# A nanobody against an anti-sigma factor antagonist

A lysine projects from a helix of the target, an anti-sigma factor antagonist from an Acidobacteriota bacterium, setting a positive charge beside a hydrophobic patch and an exposed strand. All structures and binding outcomes described here were computed, not measured.

Target sequence: MGLQISIRESADVTILDLQGKATIGVDGDLLSVQLKKLVAKGVRKLLLNLEDVTQLDSSGISAVVGTYVSLSRQGGSLKLLCPGGRVHDVLRVIRLADFIPTFENETQALASFRPQGYAAKP

Starting nanobody: QVQLVESGGGLVQAGGSLRLSCAVSGRSFRPFNVGWFRQAPGKEREFVATIEVLDDSTLYADSVKGRFTISRDTAKNMVFLQMNSLKIEDTALYYCAVARTISVGQGRDSKRYDYWGQGTQVTVSS

Here is the predicted structure of the unmutated complex.
């Protein structure tokens, strides 16, 4: 089963929904190409939804890391939505979630792209 | 709900030209592809042309390469099909369609398109 990608937008955040396998070969190439196109088109706030990803190998990981670095250099941010499961465990083992902000809940992920307000201390 | 409205069809002599338009409205998502398909009576719907929204890259059926050009106007959410050097075998009902997803190799596959217009008739006479 190959990779399928769709795009949603919520305010100024672009949400990329992935389904299937993000692995070496034509599917990893598809992911890499589409991520590069988004960055080239000026996307700055990108939420990558991994909920329906069944497999993620070094090729998929490289595409994600490369996009994270590219967006960071342009003053943007890449964040991950991964509610759990096997792919979430892979992200932990390779320590990707240690530096790319990763959320289990879409509402929380989207809220994280807004500047934090400072609440007065009680 | 997404609506697609084709226009620009009509009767034209062989060798002539037509420009089809597709207006896309009512969507809350960014499409990956907008494409044109056609169906002659008694035949299966066939791929004509598609354009990827992210970079305007195009793909054409071999039968129309060099004669048809797909393009879009991003400001107006419009997609066009310029048809030149029309042949009798180009006679068909022409449909505009939108794909929400992209996967390997597949702007040509009508099953990948989620929303379809009503179609506009193109008739090429000898």
């Amino acid at each position: 089963m190959g990779l399928q990608i769709s795009i949603r937008e919520s305010a100024d955040v672009t949400i990329l929904d992935l389904q299937g396998k993000a692995t070496i070969g034509v599917d990893g190439d598809l992911l890499s190409v589409q991520l590069k196109k988004l960055v080239a088109k000026g996307v700055r706030k990108l939420l990558l939804n991994l909920e329906d990803v069944t497999q993620l190998d070094s090729s998929g990981i490289s595409a994600v890391v490369g996009t994270y670095v590219s967006l960071s250099r342009q003053g943007g941010s890449l964040k991950l939505l991964c509610p759990g499961g096997r792919v979430h465990d892979v992200l932990r083992v390779i320590r990707l979630a240690d530096f790319i902000p990763t959320f289990e809940n879409e509402t929380q992920a989207l809220a994280s792209f807004r500047p934090q307000g400072y609440a007065a201390k009680p | 709900q997404v609506q697609l409205v084709e226009s620009g069809g009509g009767l034209v002599q062989a060798g002539g030209s037509l420009r089809l338009s597709c207006a896309v409205s009512g969507r809350s998502f960014r499409p990956f592809n907008v494409g044109w398909f056609r169906q002659a009576p008694g035949k299966e719907r066939e791929f004509v042309a598609t354009i990827e929204v992210l970079d305007d890259s195009t793909l054409y059926a071999d039968s129309v390469k060099g004669r048809f050009t797909i393009s879009r106007d991003t400001a107006k959410n419009m997609v066009f099909l310029q048809m030149n050097s029309l042949k009798i075998e180009d006679t068909a009902l022409y449909y505009c369609a939108v794909a929400r997803t992209i996967s390997v190799g597949q702007g040509r596959d009508s099953k990948r398109y989620d929303y379809w217009g009503q179609g506009t008739q193109v008739t090429v006479s000898s």

Numbering is sequential along each chain, and every edit was made in the binder. Initially, the binder's Glu52 and Asp55 paired with that lysine, the target's Lys37, while its Phe32, Leu54, Ile102 and Val104 supplied hydrophobic contacts. The starting design was the first running best.

## Round 1: proline in place of Arg30, serine in place of Ile102

Under these edits, predicted binding was far worse. Arg30 in CDR1 had formed a salt bridge with the target's Glu9, and Ile102 in CDR3 had rested against its Leu30 and Gln34. No reliable pose emerged, and lost charge, lost bulk or proline's rigidity could each have contributed.

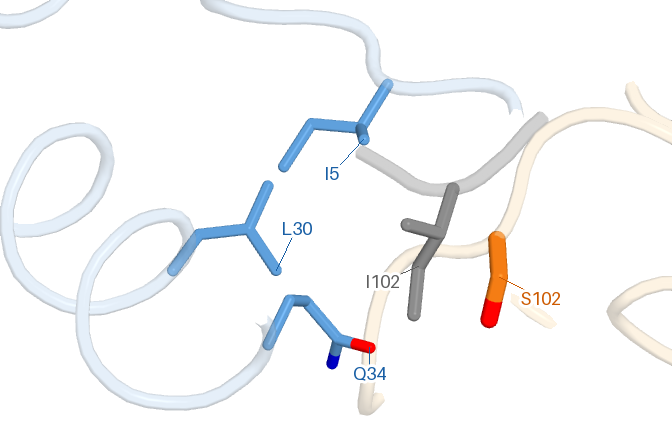
Serine (orange) in place of Ile102 (gray), overlaid on the earlier pose, with the target's Ile5, Leu30 and Gln34 (blue). Throughout, dashed lines are the polar contacts of just the one model drawn; the discussion ignores those that don't recur across predictions.

## Round 2: phenylalanine in place of Leu54, leucine in place of Ile102

Against the running best, this pair was predicted to bind far more weakly. Leu54 in CDR2 had nestled among the target's Ile7, Lys37 and Leu38. Both edits preserved hydrophobicity while changing shape, but the variant's position was too uncertain to explain the loss.

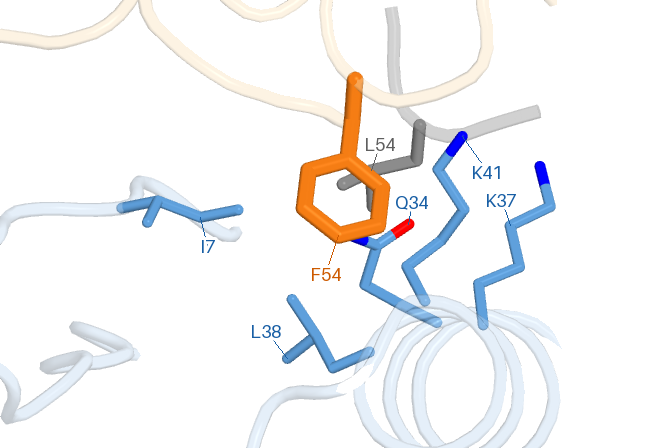
Phenylalanine in place of Leu54, with the target's Ile7, Lys37 and Leu38.

## Round 3: phenylalanine in place of Glu52, leucine in place of Arg100

This pair is worth a look because it severely impaired predicted binding. Phenylalanine could not reproduce Glu52's salt bridge to the target's Lys37, whereas Arg100 in CDR3 had only grazed the target's strand. The missing bridge was a plausible cause, though neither edit was tested alone and no dependable pose resulted.

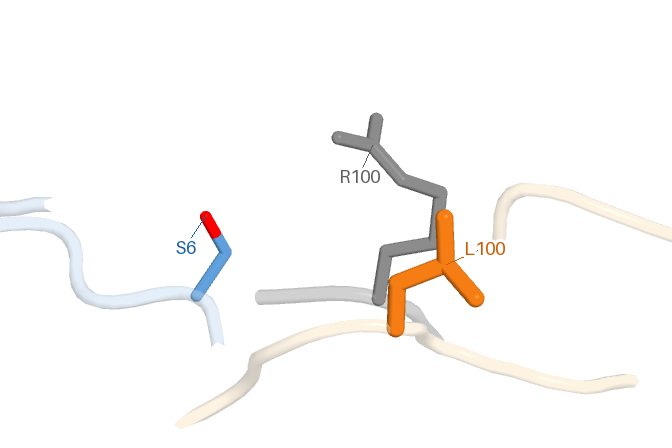
Leucine in place of Arg100, overlaid on the earlier pose, with the target's Ser6.

## Round 4: arginine in place of Leu54

With arginine here, modelled binding was far worse. A compact hydrophobic side chain gave way to a long cation near the target's Lys37 and Lys41. Repulsion and poorer packing were likely reasons, although the model settled on no clear arrangement.

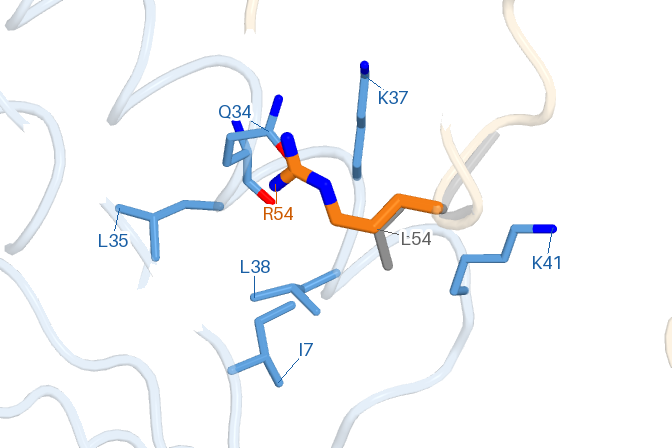
Arginine in place of Leu54, overlaid on the earlier pose, with the target's Ile7, Lys37, Leu38 and Lys41.

## Round 5: lysine in place of Val104

The lysine variant was predicted to be much weaker than the running best. Val104 in CDR3 had touched the target's Val26 and Leu30. No trustworthy pose remained, perhaps because a long, charged side chain was hard to accommodate against those nonpolar groups.

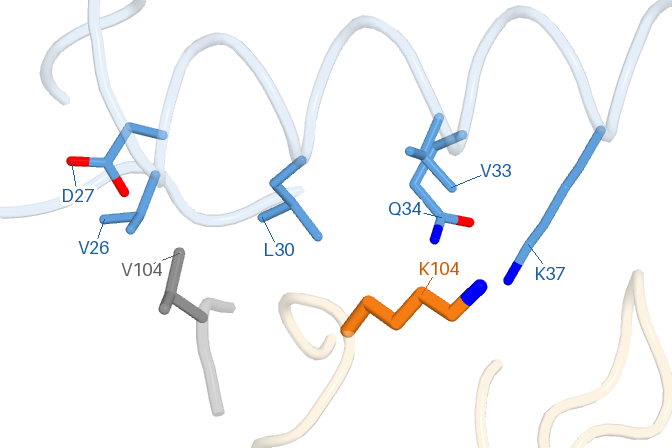
Lysine in place of Val104, overlaid on the earlier pose, with the target's Val26, Asp27 and Leu30.

## Round 6: alanine in place of Val104

Alanine merits a look because it improved predicted binding. It still met the target's Val26 but no longer reached its Leu30, and the binder's Leu54 lost touch with the target's Ile7. Since contacts were only lost, a better fit for the smaller side chain remained an inference. The edit joined the running best.

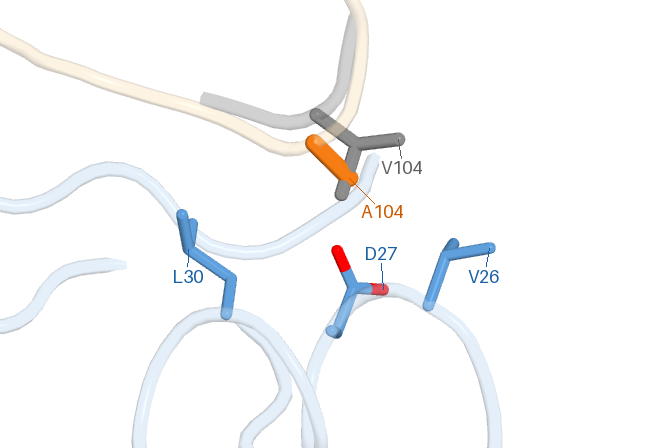
Alanine in place of Val104, with the target's Val26 and Leu30.

## Round 7: leucine in place of Ile102

Under this edit, computed binding was worse. Leucine preserved the main-chain hydrogen bond with the target's Ile5 and the packing against its Leu30 and Gln34, but the neighboring binder residue, Thr101, lost contact with Ile5. Moving the side chain's branch point may have shifted the loop.

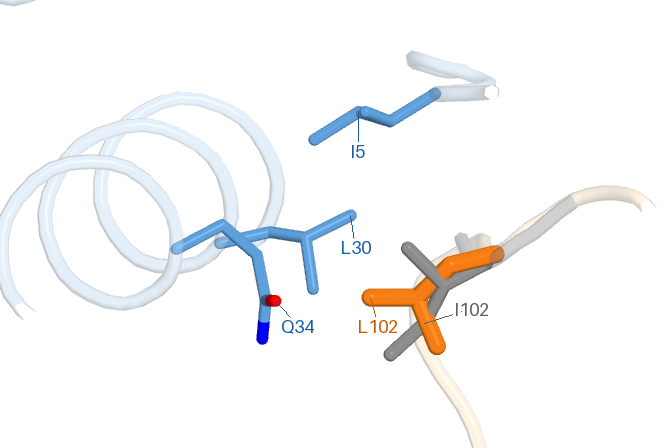
Leucine in place of Ile102, with the target's Ile5, Leu30 and Gln34.

## Round 8: aspartate in place of Glu52, leucine in place of Ile102

Compared with the running best, the pair was predicted to be far weaker. Aspartate kept the salt bridge to the target's Lys37, and leucine repeated the previous round's contacts, including the loss at the binder's Thr101. The steeper fall suggested that the shorter acid added a cost in this combination, which the contacts did not explain.

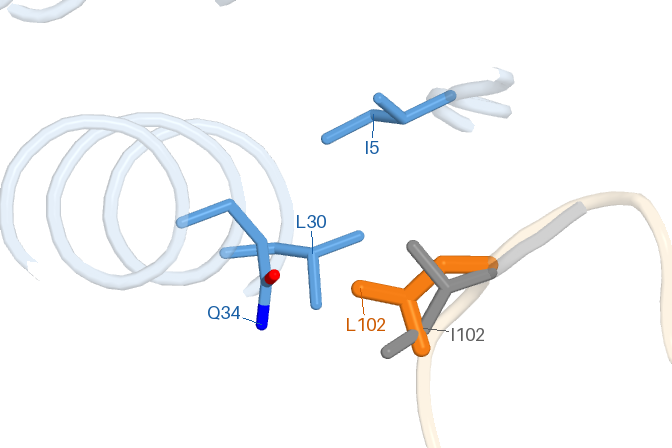
Leucine in place of Ile102, with the target's Ile5, Leu30 and Gln34.

## Round 9: threonine in place of Val53 and of Arg108

These edits deserve attention because they improved modelled binding. Neither original residue had touched the target steadily. Thr53 in CDR2 now brushed the target's Lys41, and the binder's Leu54 gained a backbone hydrogen bond to that lysine, while Thr108 in CDR3 stayed clear. Added polarity or reduced positive charge might have helped; both edits were carried forward.

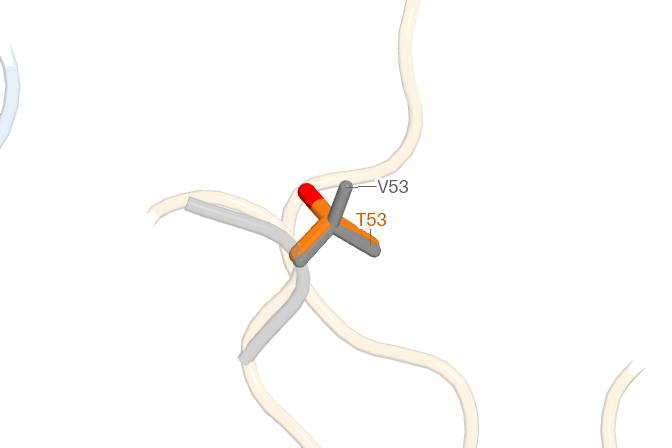
Threonine in place of Val53, with no target residue close enough to be drawn.

## Round 10: tyrosine in place of Phe29

With tyrosine, predicted binding was essentially unaffected. Phe29 in CDR1 had only skimmed the target's Ile7, and tyrosine made no lasting contact, so its hydroxyl apparently had little to contribute. Phenylalanine stayed.

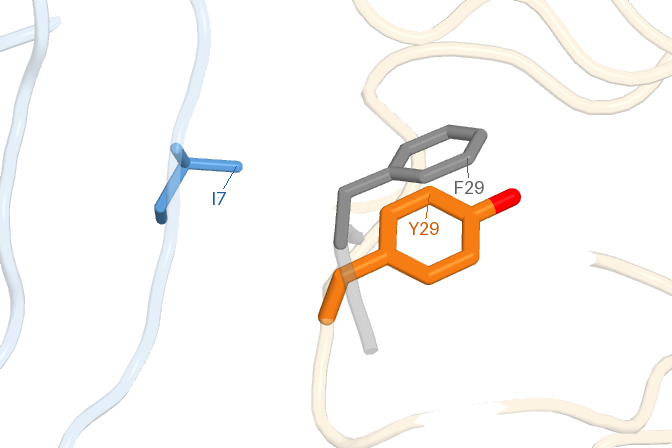
Tyrosine in place of Phe29, with the target's Ile7.

## Round 11: leucine in place of Arg30, glutamine in place of Ile102

This pair and the running best were predicted to be about equivalent. The new leucine gave up the salt bridge to the target's Glu9 but packed against its Ile7 and added a main-chain hydrogen bond there. Glutamine retained isoleucine's contacts despite being polar. Elsewhere, the binder's Phe32 gained the target's Gln34, while its Leu54 lost the bond to the target's Lys41 and its Thr101 left the target's Ile5. Gains and losses may have cancelled, and neither edit was kept.

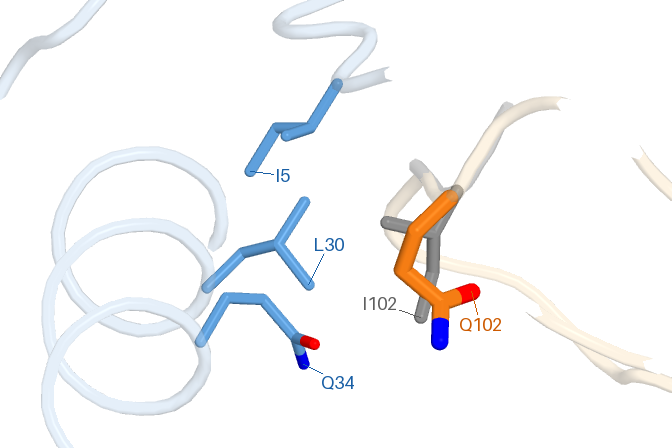
Glutamine in place of Ile102, with the target's Ile5, Leu30 and Gln34.

## Round 12: threonine in place of Arg30

Threonine is worth examining because it strengthened predicted binding. It kept contact with the target's Ile7 but surrendered the salt bridge to its Glu9, and the binder's Phe32, Leu54 and Thr101 changed as in the previous round. The bridge was evidently dispensable, and a short side chain that favors extended backbones may have suited the target's strand. The edit entered the running best.

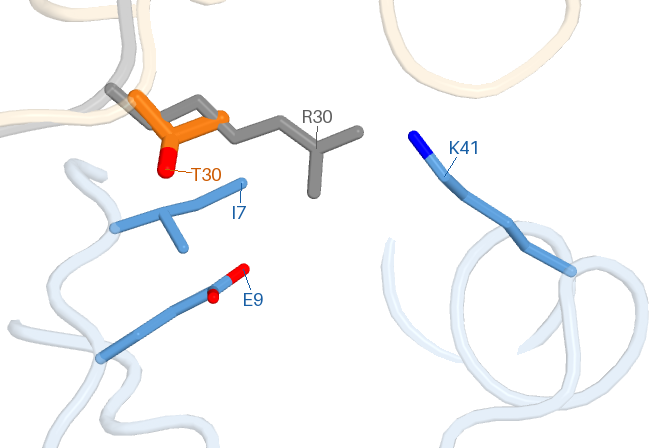
Threonine in place of Arg30, with the target's Ile7 and Glu9.

## Round 13: glutamine in place of Phe32, leucine in place of Ile102

Under these edits, computed binding was far worse. The CDR1 ring had spanned the target's Ile5, Ser6, Ile7 and Gln34; glutamine reached only Ser6 and Ile7. Leucine kept its main-chain bond but stopped packing against the target's Ile5 and Leu30, and the binder's Thr30 and Leu54 left the target's Ile7. New contacts from the binder's Thr101 to the target's Gln4 and Ile5 apparently could not offset the thinner hydrophobic core.

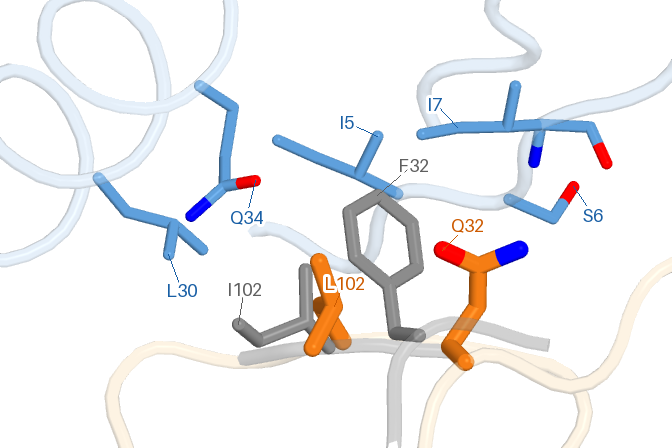
Glutamine in place of Phe32 and leucine in place of Ile102, with the target's Ile5, Ser6, Ile7, Leu30 and Gln34.

## Round 14: glycine in place of Ser57

The glycine variant roughly matched the running best in predicted binding. Neither residue at this CDR2 position held a steady contact with the target, which probably explained the indifference. Serine remained.

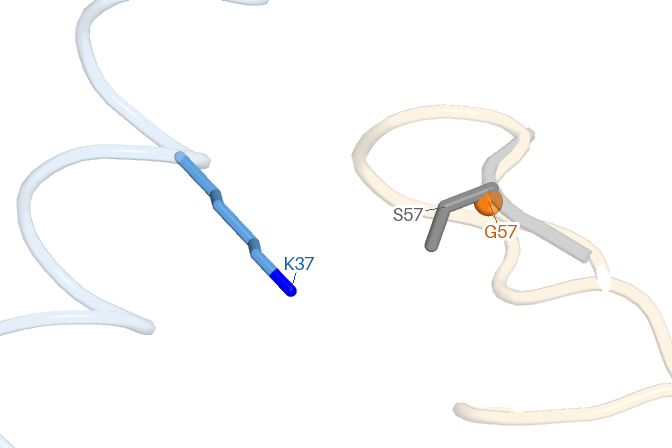
Glycine in place of Ser57, with the target's Lys37.

## Round 15: threonine in place of Ser28, aspartate in place of Glu52

This pair repays a look because it improved predicted binding. Thr28 in CDR1 lightly touched the target's Arg8, where serine had made no steady contact, and Asp52 maintained the salt bridge to the target's Lys37. Neither could be credited alone, but the contrast with round 8 suggested that aspartate's effect depended on its surroundings. Both were kept.

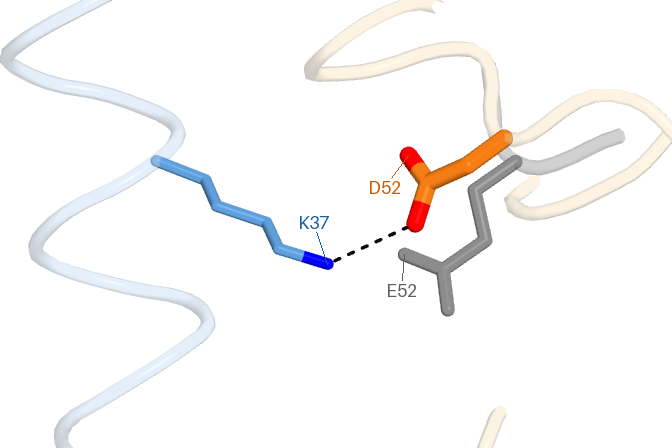
Aspartate in place of Glu52, with the target's Lys37.

## The resulting design

The overall best carried Thr28, Thr30, Asp52, Thr53, Ala104 and Thr108. It was predicted to bind far better than the start, with a confidently modelled interface.

Final nanobody: QVQLVESGGGLVQAGGSLRLSCAVSGRTFTPFNVGWFRQAPGKEREFVATIDTLDDSTLYADSVKGRFTISRDTAKNMVFLQMNSLKIEDTALYYCAVARTISAGQGTDSKRYDYWGQGTQVTVSS

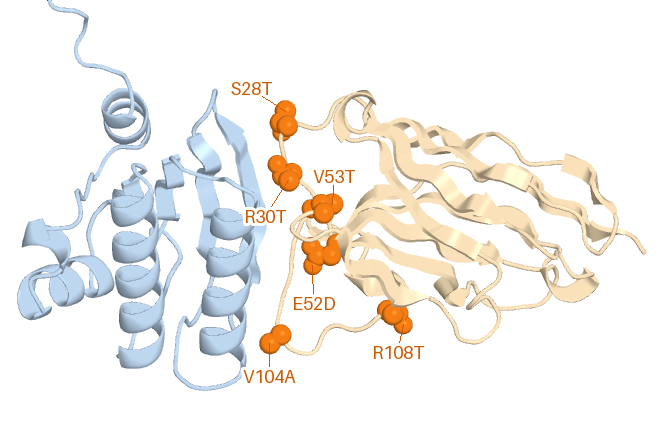
The final complex, with the target pale blue, the binder pale orange and the side chains that differ from the start as orange spheres.

## What the target wants

The predictions favored a binder that paired with the target's strand: in the final model, binder positions 30 and 102 made main-chain hydrogen bonds with the target's Ile7 and Ile5. Threonine suited position 30, where it also hydrogen-bonded to the target's Glu9. Isoleucine was preferred to leucine at 102, although glutamine was tolerated in one combination.

Around this pairing, the favored binder placed Phe32 across the strand and helix, Leu54 against the target's Ile7 and Leu38, and a small alanine at 104 beside the target's Val26. Acids at binder positions 52 and 55 engaged the target's Lys37, and the binder's Thr53 made a backbone hydrogen bond to the target's Lys41.

The predictions most clearly disfavored arginine at binder position 54 and lysine at 104. Replacing the ring at 32, removing the acid at 52 or putting phenylalanine at 54 also looked risky, though each was tried only alongside another edit.